Side-chain edits in a minibinder against thioredoxin

The target was thioredoxin, with the sequence: MAHPTDTSDATFEQDVLKNEQPVLVDFWAPWCGPCRMVAPVVEELSGDYDGRVKFVKLNTDENPGVSAKYGIRSIPTLLIFKGGEAVGQVVGFRPKSDLAKHLEAALATTTA

The starting binder had the sequence: SRYYVRKLREFFSEILGTDDEEAIDMAMYLFERSSPGMLEYYGLDEDNDEDVEAFMELLRDFRDDEEYRREFRKAVRARLRRYQ

The structures and binding outcomes described here were all predicted by computation, and none was measured.

The first mutant combined p.Glu40Trp, p.Tyr68Ile and p.Arg79His. In the binder, Glu40 had no consistent target contact, Tyr68 lay against target Trp31 and Gly33, and Arg79 formed a salt bridge with target Asp61. The mutant ranked far lower than the starting design, which remained the running best. It could not be placed confidently on the target. Losing an aromatic contact and a charge pair was a plausible cause, although the edits were not separated.

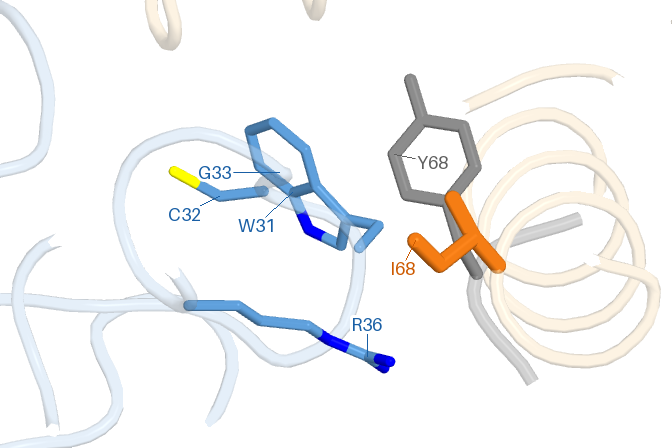
The p.Tyr68Ile edit, with the old side chain in gray, the new one in orange, and target Trp31, Cys32, Gly33 and Arg36 in blue. Each close-up shows one of several predicted models, with close polar atoms joined by dashes; the text counts only contacts that most of the models share.

The edits p.Glu67Tyr and p.Ala75Tyr altered binder helix 5, where Glu67 paired with target Arg36 and Ala75 touched target Trp31. Together they were predicted to be very harmful. No reliable binding arrangement emerged. Tyrosine lacks the charge of glutamate, and its ring may also have been too large for the alanine's place.

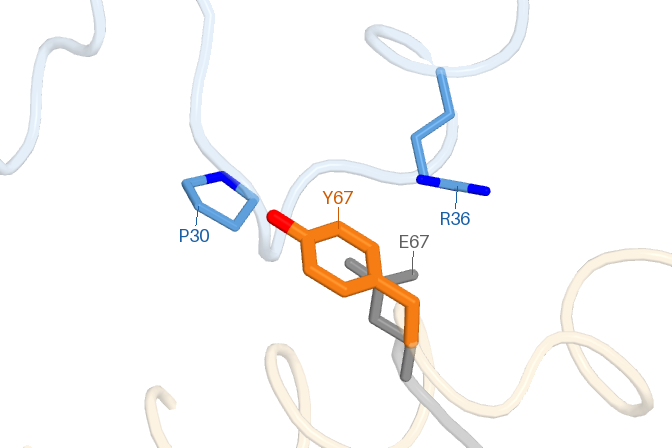
The p.Glu67Tyr edit beside target Pro30 and Arg36.

The next mutant carried p.Ser35Gln, p.Tyr41Gln and p.Phe72Asn. The binder's loop residue Ser35 had grazed target Pro34 and Ile75, Tyr41 had rested on target Phe93 and Pro95, and Phe72 had met target Trp31. This mutant was inferior by the score. Its position on the target was uncertain, perhaps because polar amides replaced aromatic rings at two separate nonpolar patches.

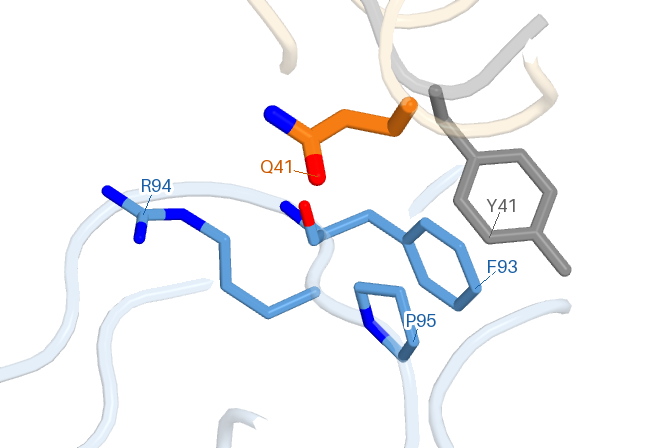
The p.Tyr41Gln edit with target Phe93, Arg94 and Pro95.

In the mutant with p.Ser34Met and p.Glu71Phe, the original serine had sat against target Trp31 and Cys32, and the glutamate against target Pro30 and Trp31. The pair was expected to hurt binding. The complex could not be modelled with confidence, so crowding of target Trp31 by two bulkier side chains remained only a possibility.

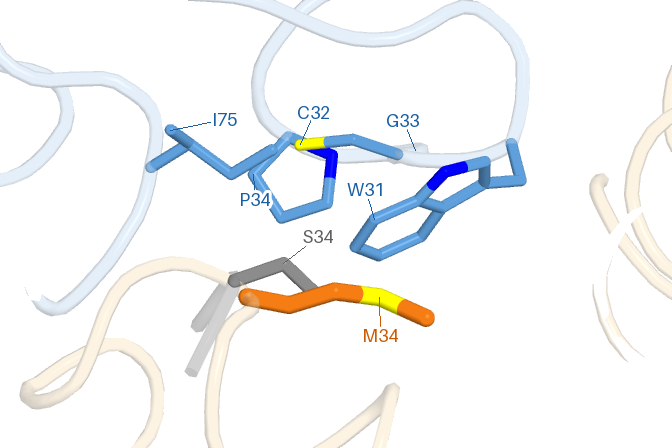
The p.Ser34Met edit among target Trp31, Cys32, Gly33, Pro34 and Ile75.

The edits p.Glu71Asp and p.Phe72Tyr changed neighbours in binder helix 5 that both touched target Trp31, with Glu71 also reaching target Pro30. They were predicted to be harmless but brought no clear gain, and were not kept. Asp71 touched target Pro30 and paired with target Arg36, while Tyr72 stayed on target Trp31. Binder Glu67 lost its own bridge to that arginine and Tyr68 left the tryptophan, so gains and losses may have cancelled.

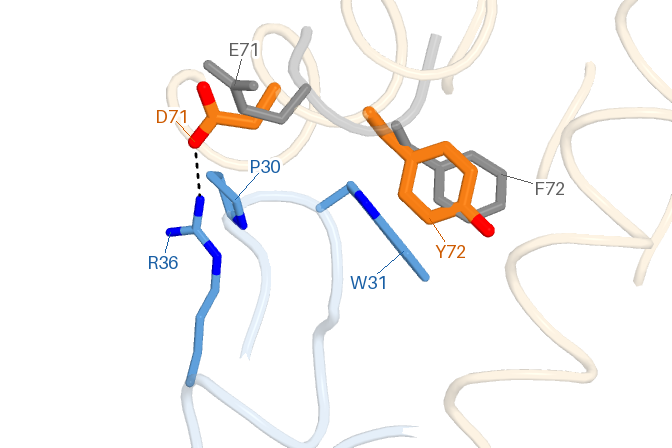
The p.Glu71Asp and p.Phe72Tyr edits near target Pro30, Trp31 and Arg36.

The single edit p.Pro36Ile replaced a binder loop proline whose backbone was hydrogen-bonded to that of target Phe93. The mutant was predicted to bind much more tightly and became the running best. Ile36 kept the hydrogen bond and added contact with target Gly92. Glycine leaves its backbone exposed for a neighbouring side chain to cover, and removing the rigid proline ring may also have let the loop settle more favorably.

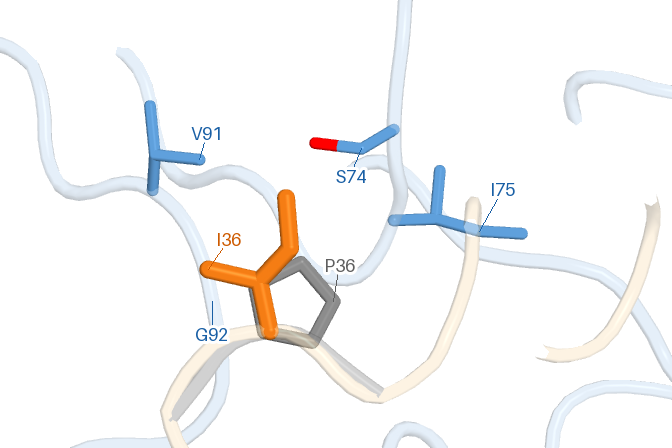
The p.Pro36Ile edit with target Ser74, Ile75, Val91 and Gly92.

On this background, p.Phe62Ala removed a ring in binder helix 4 that covered target Gly33, Pro34 and Met37. The mutant ranked lower. Ala62 made no lasting contact with the target, probably because a methyl group could not reach this nonpolar surface.

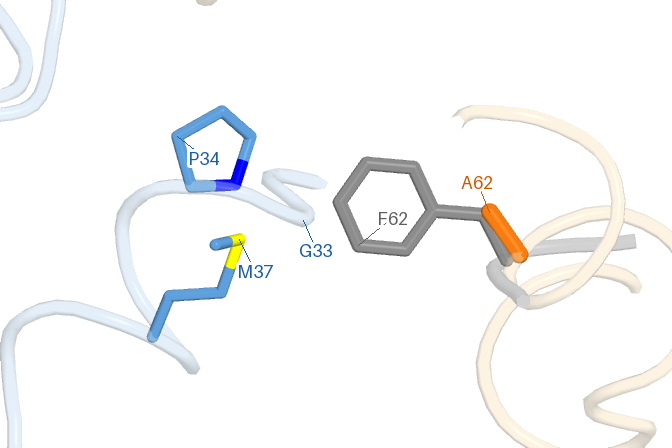
The p.Phe62Ala edit opposite target Gly33, Pro34 and Met37.

The edit p.Ile36Tyr exchanged the loop isoleucine that touched target Gly92 and bonded to the backbone of target Phe93. Weaker binding was predicted. Tyr36 retained both interactions and also reached target Val91, so the contacts did not explain the result. A large ring may have fitted this loop less comfortably.

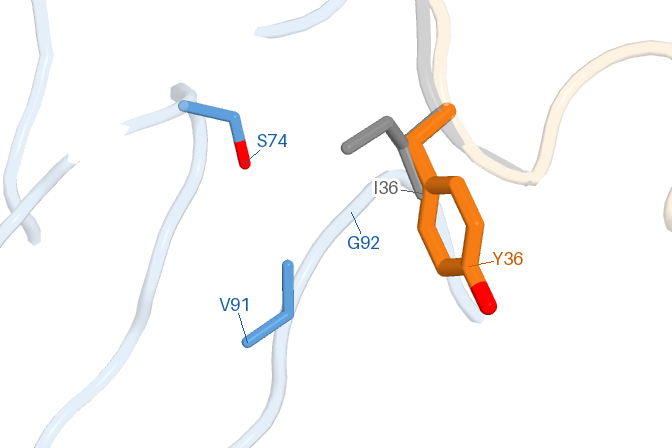
The p.Ile36Tyr edit beside target Ser74, Val91 and Gly92.

Another mutant joined p.Ile36Tyr to p.Phe62Leu and p.Asp65Glu. Binder Ile36 had contacted target Gly92 and Phe93, Phe62 had covered target Gly33, Pro34 and Met37, and Asp65 had paired with target Arg36. By the score, the combination was far inferior. Tyr36 and Glu65 preserved the earlier interactions and binder Tyr42 gained contact with target Phe93, but Leu62 missed target Pro34. Reduced coverage there may have added to the cost already seen for Tyr36.

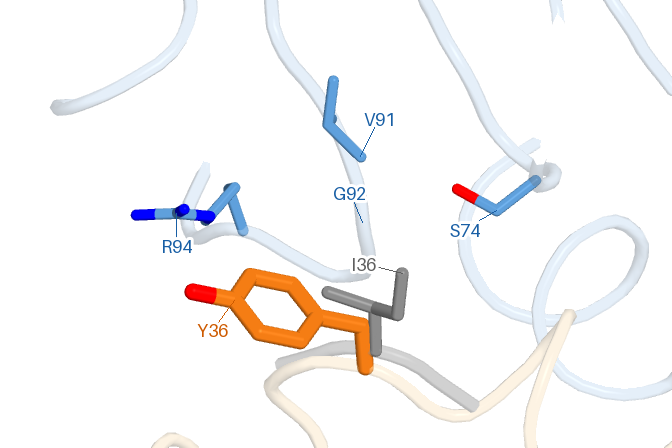
The p.Ile36Tyr edit with target Ser74, Val91, Gly92 and Arg94.

Two binder loop positions changed with p.Ser35Met and p.Asp65Thr. Ser35 had only brushed target Pro34 and Ile75, whereas Asp65 had formed a salt bridge with target Arg36. These edits were expected to hurt considerably. Met35 settled against target Pro34, but Thr65 had no stable partner. The lost charge pair, the extra bulk at position 35, or both could have been responsible.

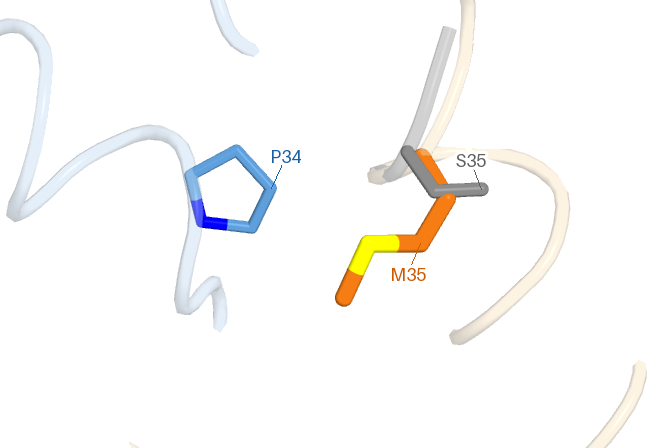
The p.Ser35Met edit next to target Pro34.

The edits p.Met38Ile and p.Arg79Phe replaced a helix 3 methionine lying on target Pro34 and Phe93 and the arginine paired with target Asp61. The mutant ranked far below the running best. Ile38 contacted target Met37 instead, Phe79 only skimmed target Trp31 and Asp61, and binder Phe62 lost target Pro34. The branched isoleucine probably could not match the reach of methionine, and phenylalanine offered the aspartate no opposite charge.

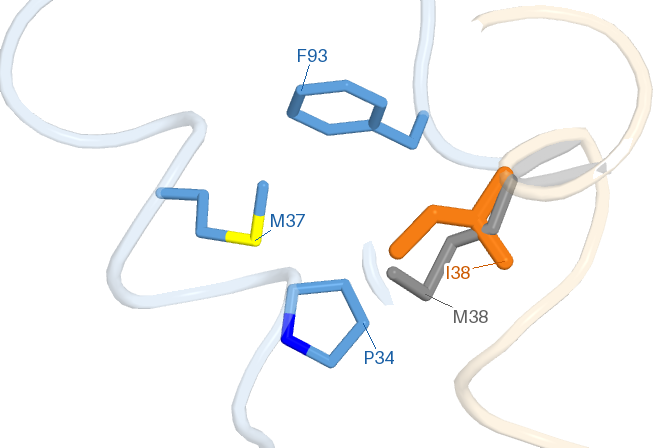
The p.Met38Ile edit among target Pro34, Met37 and Phe93.

The next mutant contained p.Leu30Lys, p.Arg33Ser and p.Phe72Tyr. Binder Leu30 and Phe72 had both touched target Trp31, and Arg33 had shared a backbone hydrogen bond with target Ile75. It was predicted to bind much more weakly. The new residues kept those contacts, but binder Glu67 and Arg79 lost their salt bridges and Phe62 lost target Pro34. This suggested a shift across the interface, possibly prompted by placing a charge beside the tryptophan.

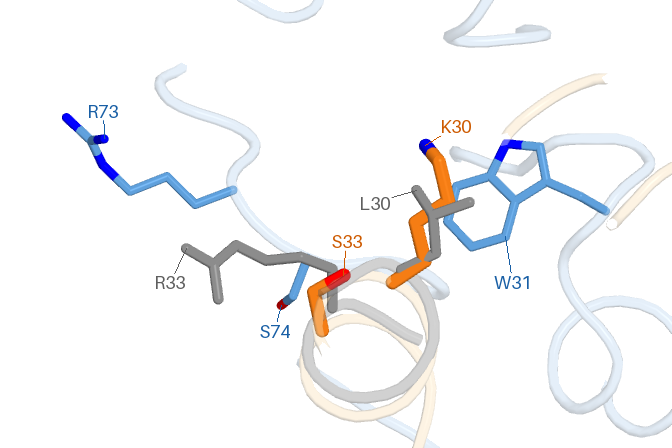
The p.Arg33Ser and p.Leu30Lys edits near target Trp31, Arg73 and Ser74.

The edit p.Ser35Asp was made alone, at the loop serine in marginal contact with target Pro34 and Ile75. It was predicted to be strongly harmful. Asp35 only grazed target Pro34, and binder Phe62 lost its contact with that proline. A carboxylate is costly to withdraw from water without a compensating partner, which may explain why such a lightly contacting position mattered.

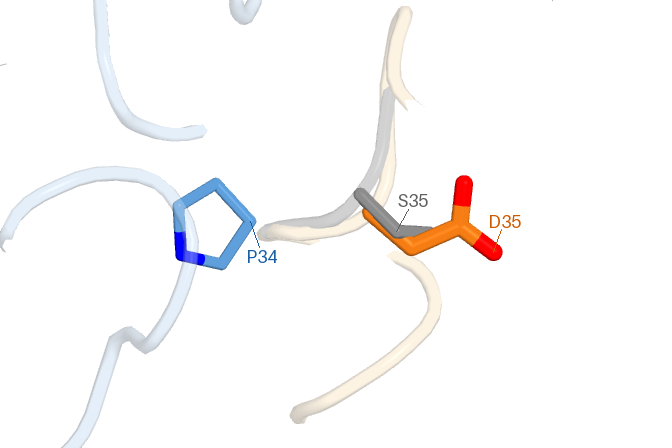
The p.Ser35Asp edit beside target Pro34.

The edits p.Ile36Asp, p.Leu58Ile and p.Phe62Trp came together. Binder Ile36 had touched target Gly92 and bonded to target Phe93, Leu58 had no regular target contact, and Phe62 had covered target Gly33, Pro34 and Met37. The mutant was superior by the score, and all three edits entered the running best. Asp36 kept only the backbone bond, Ile58 remained out of contact, and Trp62 covered the same residues, while binder Glu71 lost target Trp31. The broader indole may have covered its patch more fully, but the contacts showed no clear gain and no edit could be credited alone.

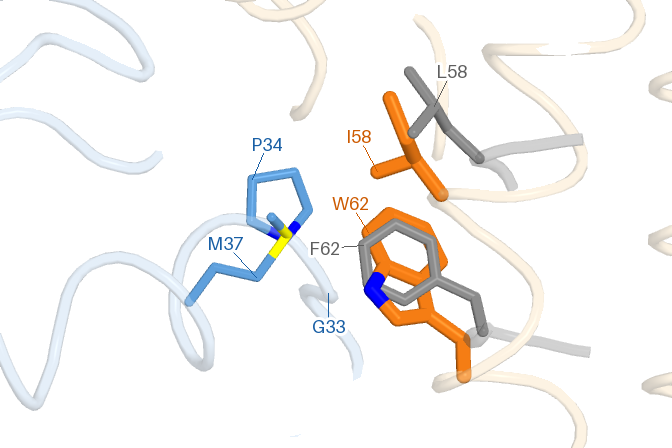
The p.Phe62Trp and p.Leu58Ile edits with target Gly33, Pro34 and Met37.

The following mutant carried p.Arg33Tyr, p.Tyr42Leu and p.Glu67Asp. Binder Arg33 had bonded to the backbone of target Ile75, Tyr42 had brushed target Met37, and Glu67 had lain along target Arg36 in a salt bridge. It ranked lower. Tyr33 kept the bond and contacted target Trp31, Arg73, Ser74 and Ile75, and binder Ser35 and Glu71 gained contacts too. However, Leu42 lost touch with the target, Asp67 scarcely reached the arginine, binder Asp36 lost its bond to target Phe93, and Tyr41 left target Arg94. Gains on one side of the site may have come at the expense of the other.

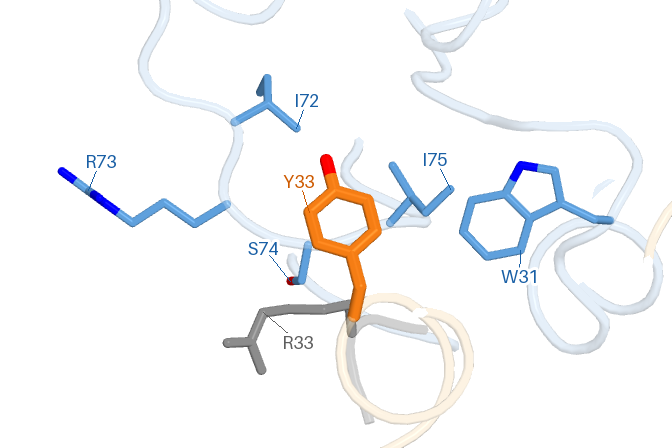
The p.Arg33Tyr edit among target Trp31, Ile72, Arg73, Ser74 and Ile75.

With p.Leu30Ile, p.Trp62Tyr and p.Phe72Leu, two binder residues touching target Trp31 changed along with the tryptophan over target Gly33, Pro34 and Met37. The set was expected to hurt greatly. Ile30 and Tyr62 kept their partners, but Leu72 hardly reached target Trp31. Binder Met38, Tyr41 and Arg79 lost interactions with target Met37, Arg94 and Asp61, respectively. Smaller side chains at positions 62 and 72 may have loosened the overall fit.

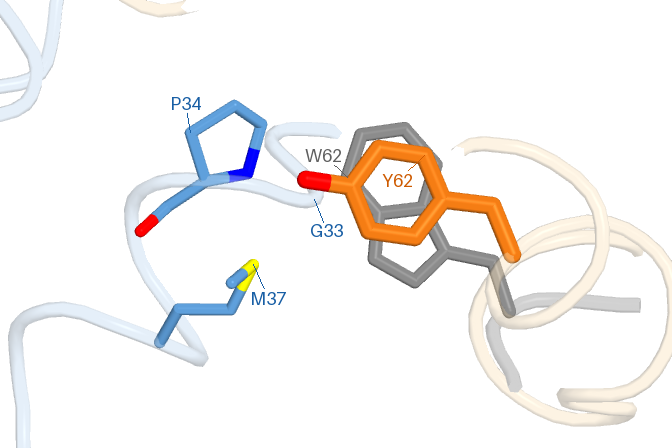
The p.Trp62Tyr edit opposite target Gly33, Pro34 and Met37.

The edits p.Arg33Ile and p.Glu67Asp replaced the helix 2 arginine whose backbone bonded to target Ile75 and the glutamate paired with target Arg36. They were predicted to be helpful, and the mutant became the running best. Ile33 kept the bond and added contacts with target Trp31 and Ser74, Asp67 held the salt bridge, and binder Asp36 gained one with target Arg94. A compact nonpolar residue may have suited the tryptophan's edge without disturbing the nearby loop, although neither edit was tested alone.

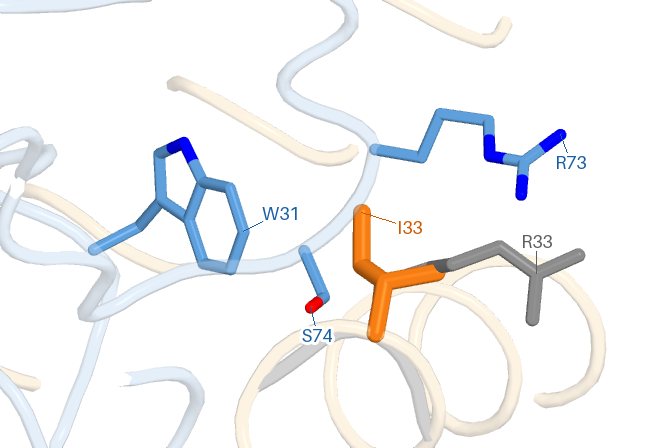
The p.Arg33Ile edit with target Trp31, Arg73 and Ser74.

A further mutant combined p.Asp36Tyr and p.Tyr42Arg. Binder Asp36 had bonded to the backbone of target Phe93 and paired with target Arg94, while Tyr42 had lightly touched target Met37 and Phe93. It was predicted to bind more weakly. Tyr36 kept the backbone bond and met target Ser74, Arg42 lay on target Phe93, and binder Tyr41 gained a hydrogen bond to target Arg94. These gains apparently did not offset losing the salt bridge and the contact between binder Ser34 and target Cys32.

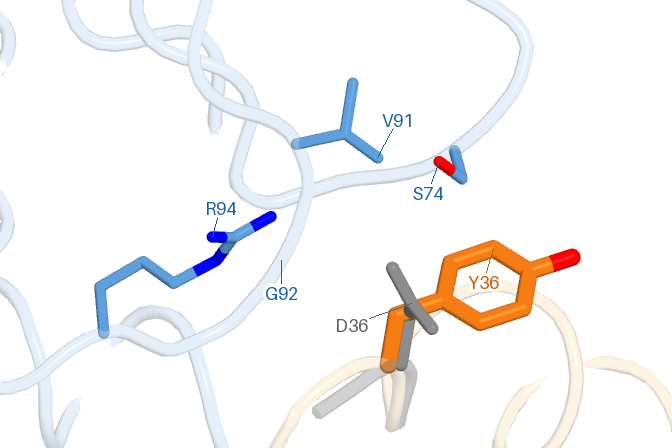
The p.Asp36Tyr edit near target Ser74, Val91, Gly92 and Arg94.

The best design overall ranked far higher than the start and had a confidently predicted interface. It differed from the start by p.Arg33Ile, p.Pro36Asp, p.Leu58Ile, p.Phe62Trp and p.Glu67Asp, giving the sequence: SRYYVRKLREFFSEILGTDDEEAIDMAMYLFEISSDGMLEYYGLDEDNDEDVEAFMEILRDWRDDEDYRREFRKAVRARLRRYQ

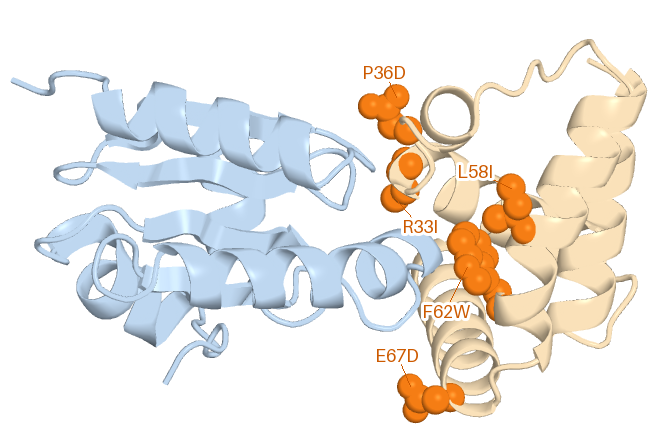
The final complex, with the target in pale blue, the binder in pale orange and the side chains that differ from the start as orange spheres.

Taken together, the predictions favored a binder that surrounded target Trp31 with largely nonpolar side chains: aliphatic Leu30 and Ile33, aromatic Tyr68 and Phe72, and small residues at positions 34 and 75. They favored a large aromatic at binder position 62 over target Gly33, Pro34 and Met37, with flexible Met38 alongside and Tyr41 against target Phe93 and Pro95. Backbone hydrogen bonds joined binder positions 33 and 36 to target Ile75 and Phe93. Complementary charges completed the interface, with binder Asp36, Asp67 and Arg79 facing target Arg94, Arg36 and Asp61, respectively, although isoleucine also served well at position 36.

Single edits argued against proline or tyrosine at binder position 36, aspartate at 35 and alanine at 62. Combined edits suggested, less firmly, keeping position 35 small and avoiding the loss of salt bridges or of the rings around target Trp31. Added contacts were not enough in themselves, and the predictions generally disfavored those gained at the cost of established packing and polar interactions.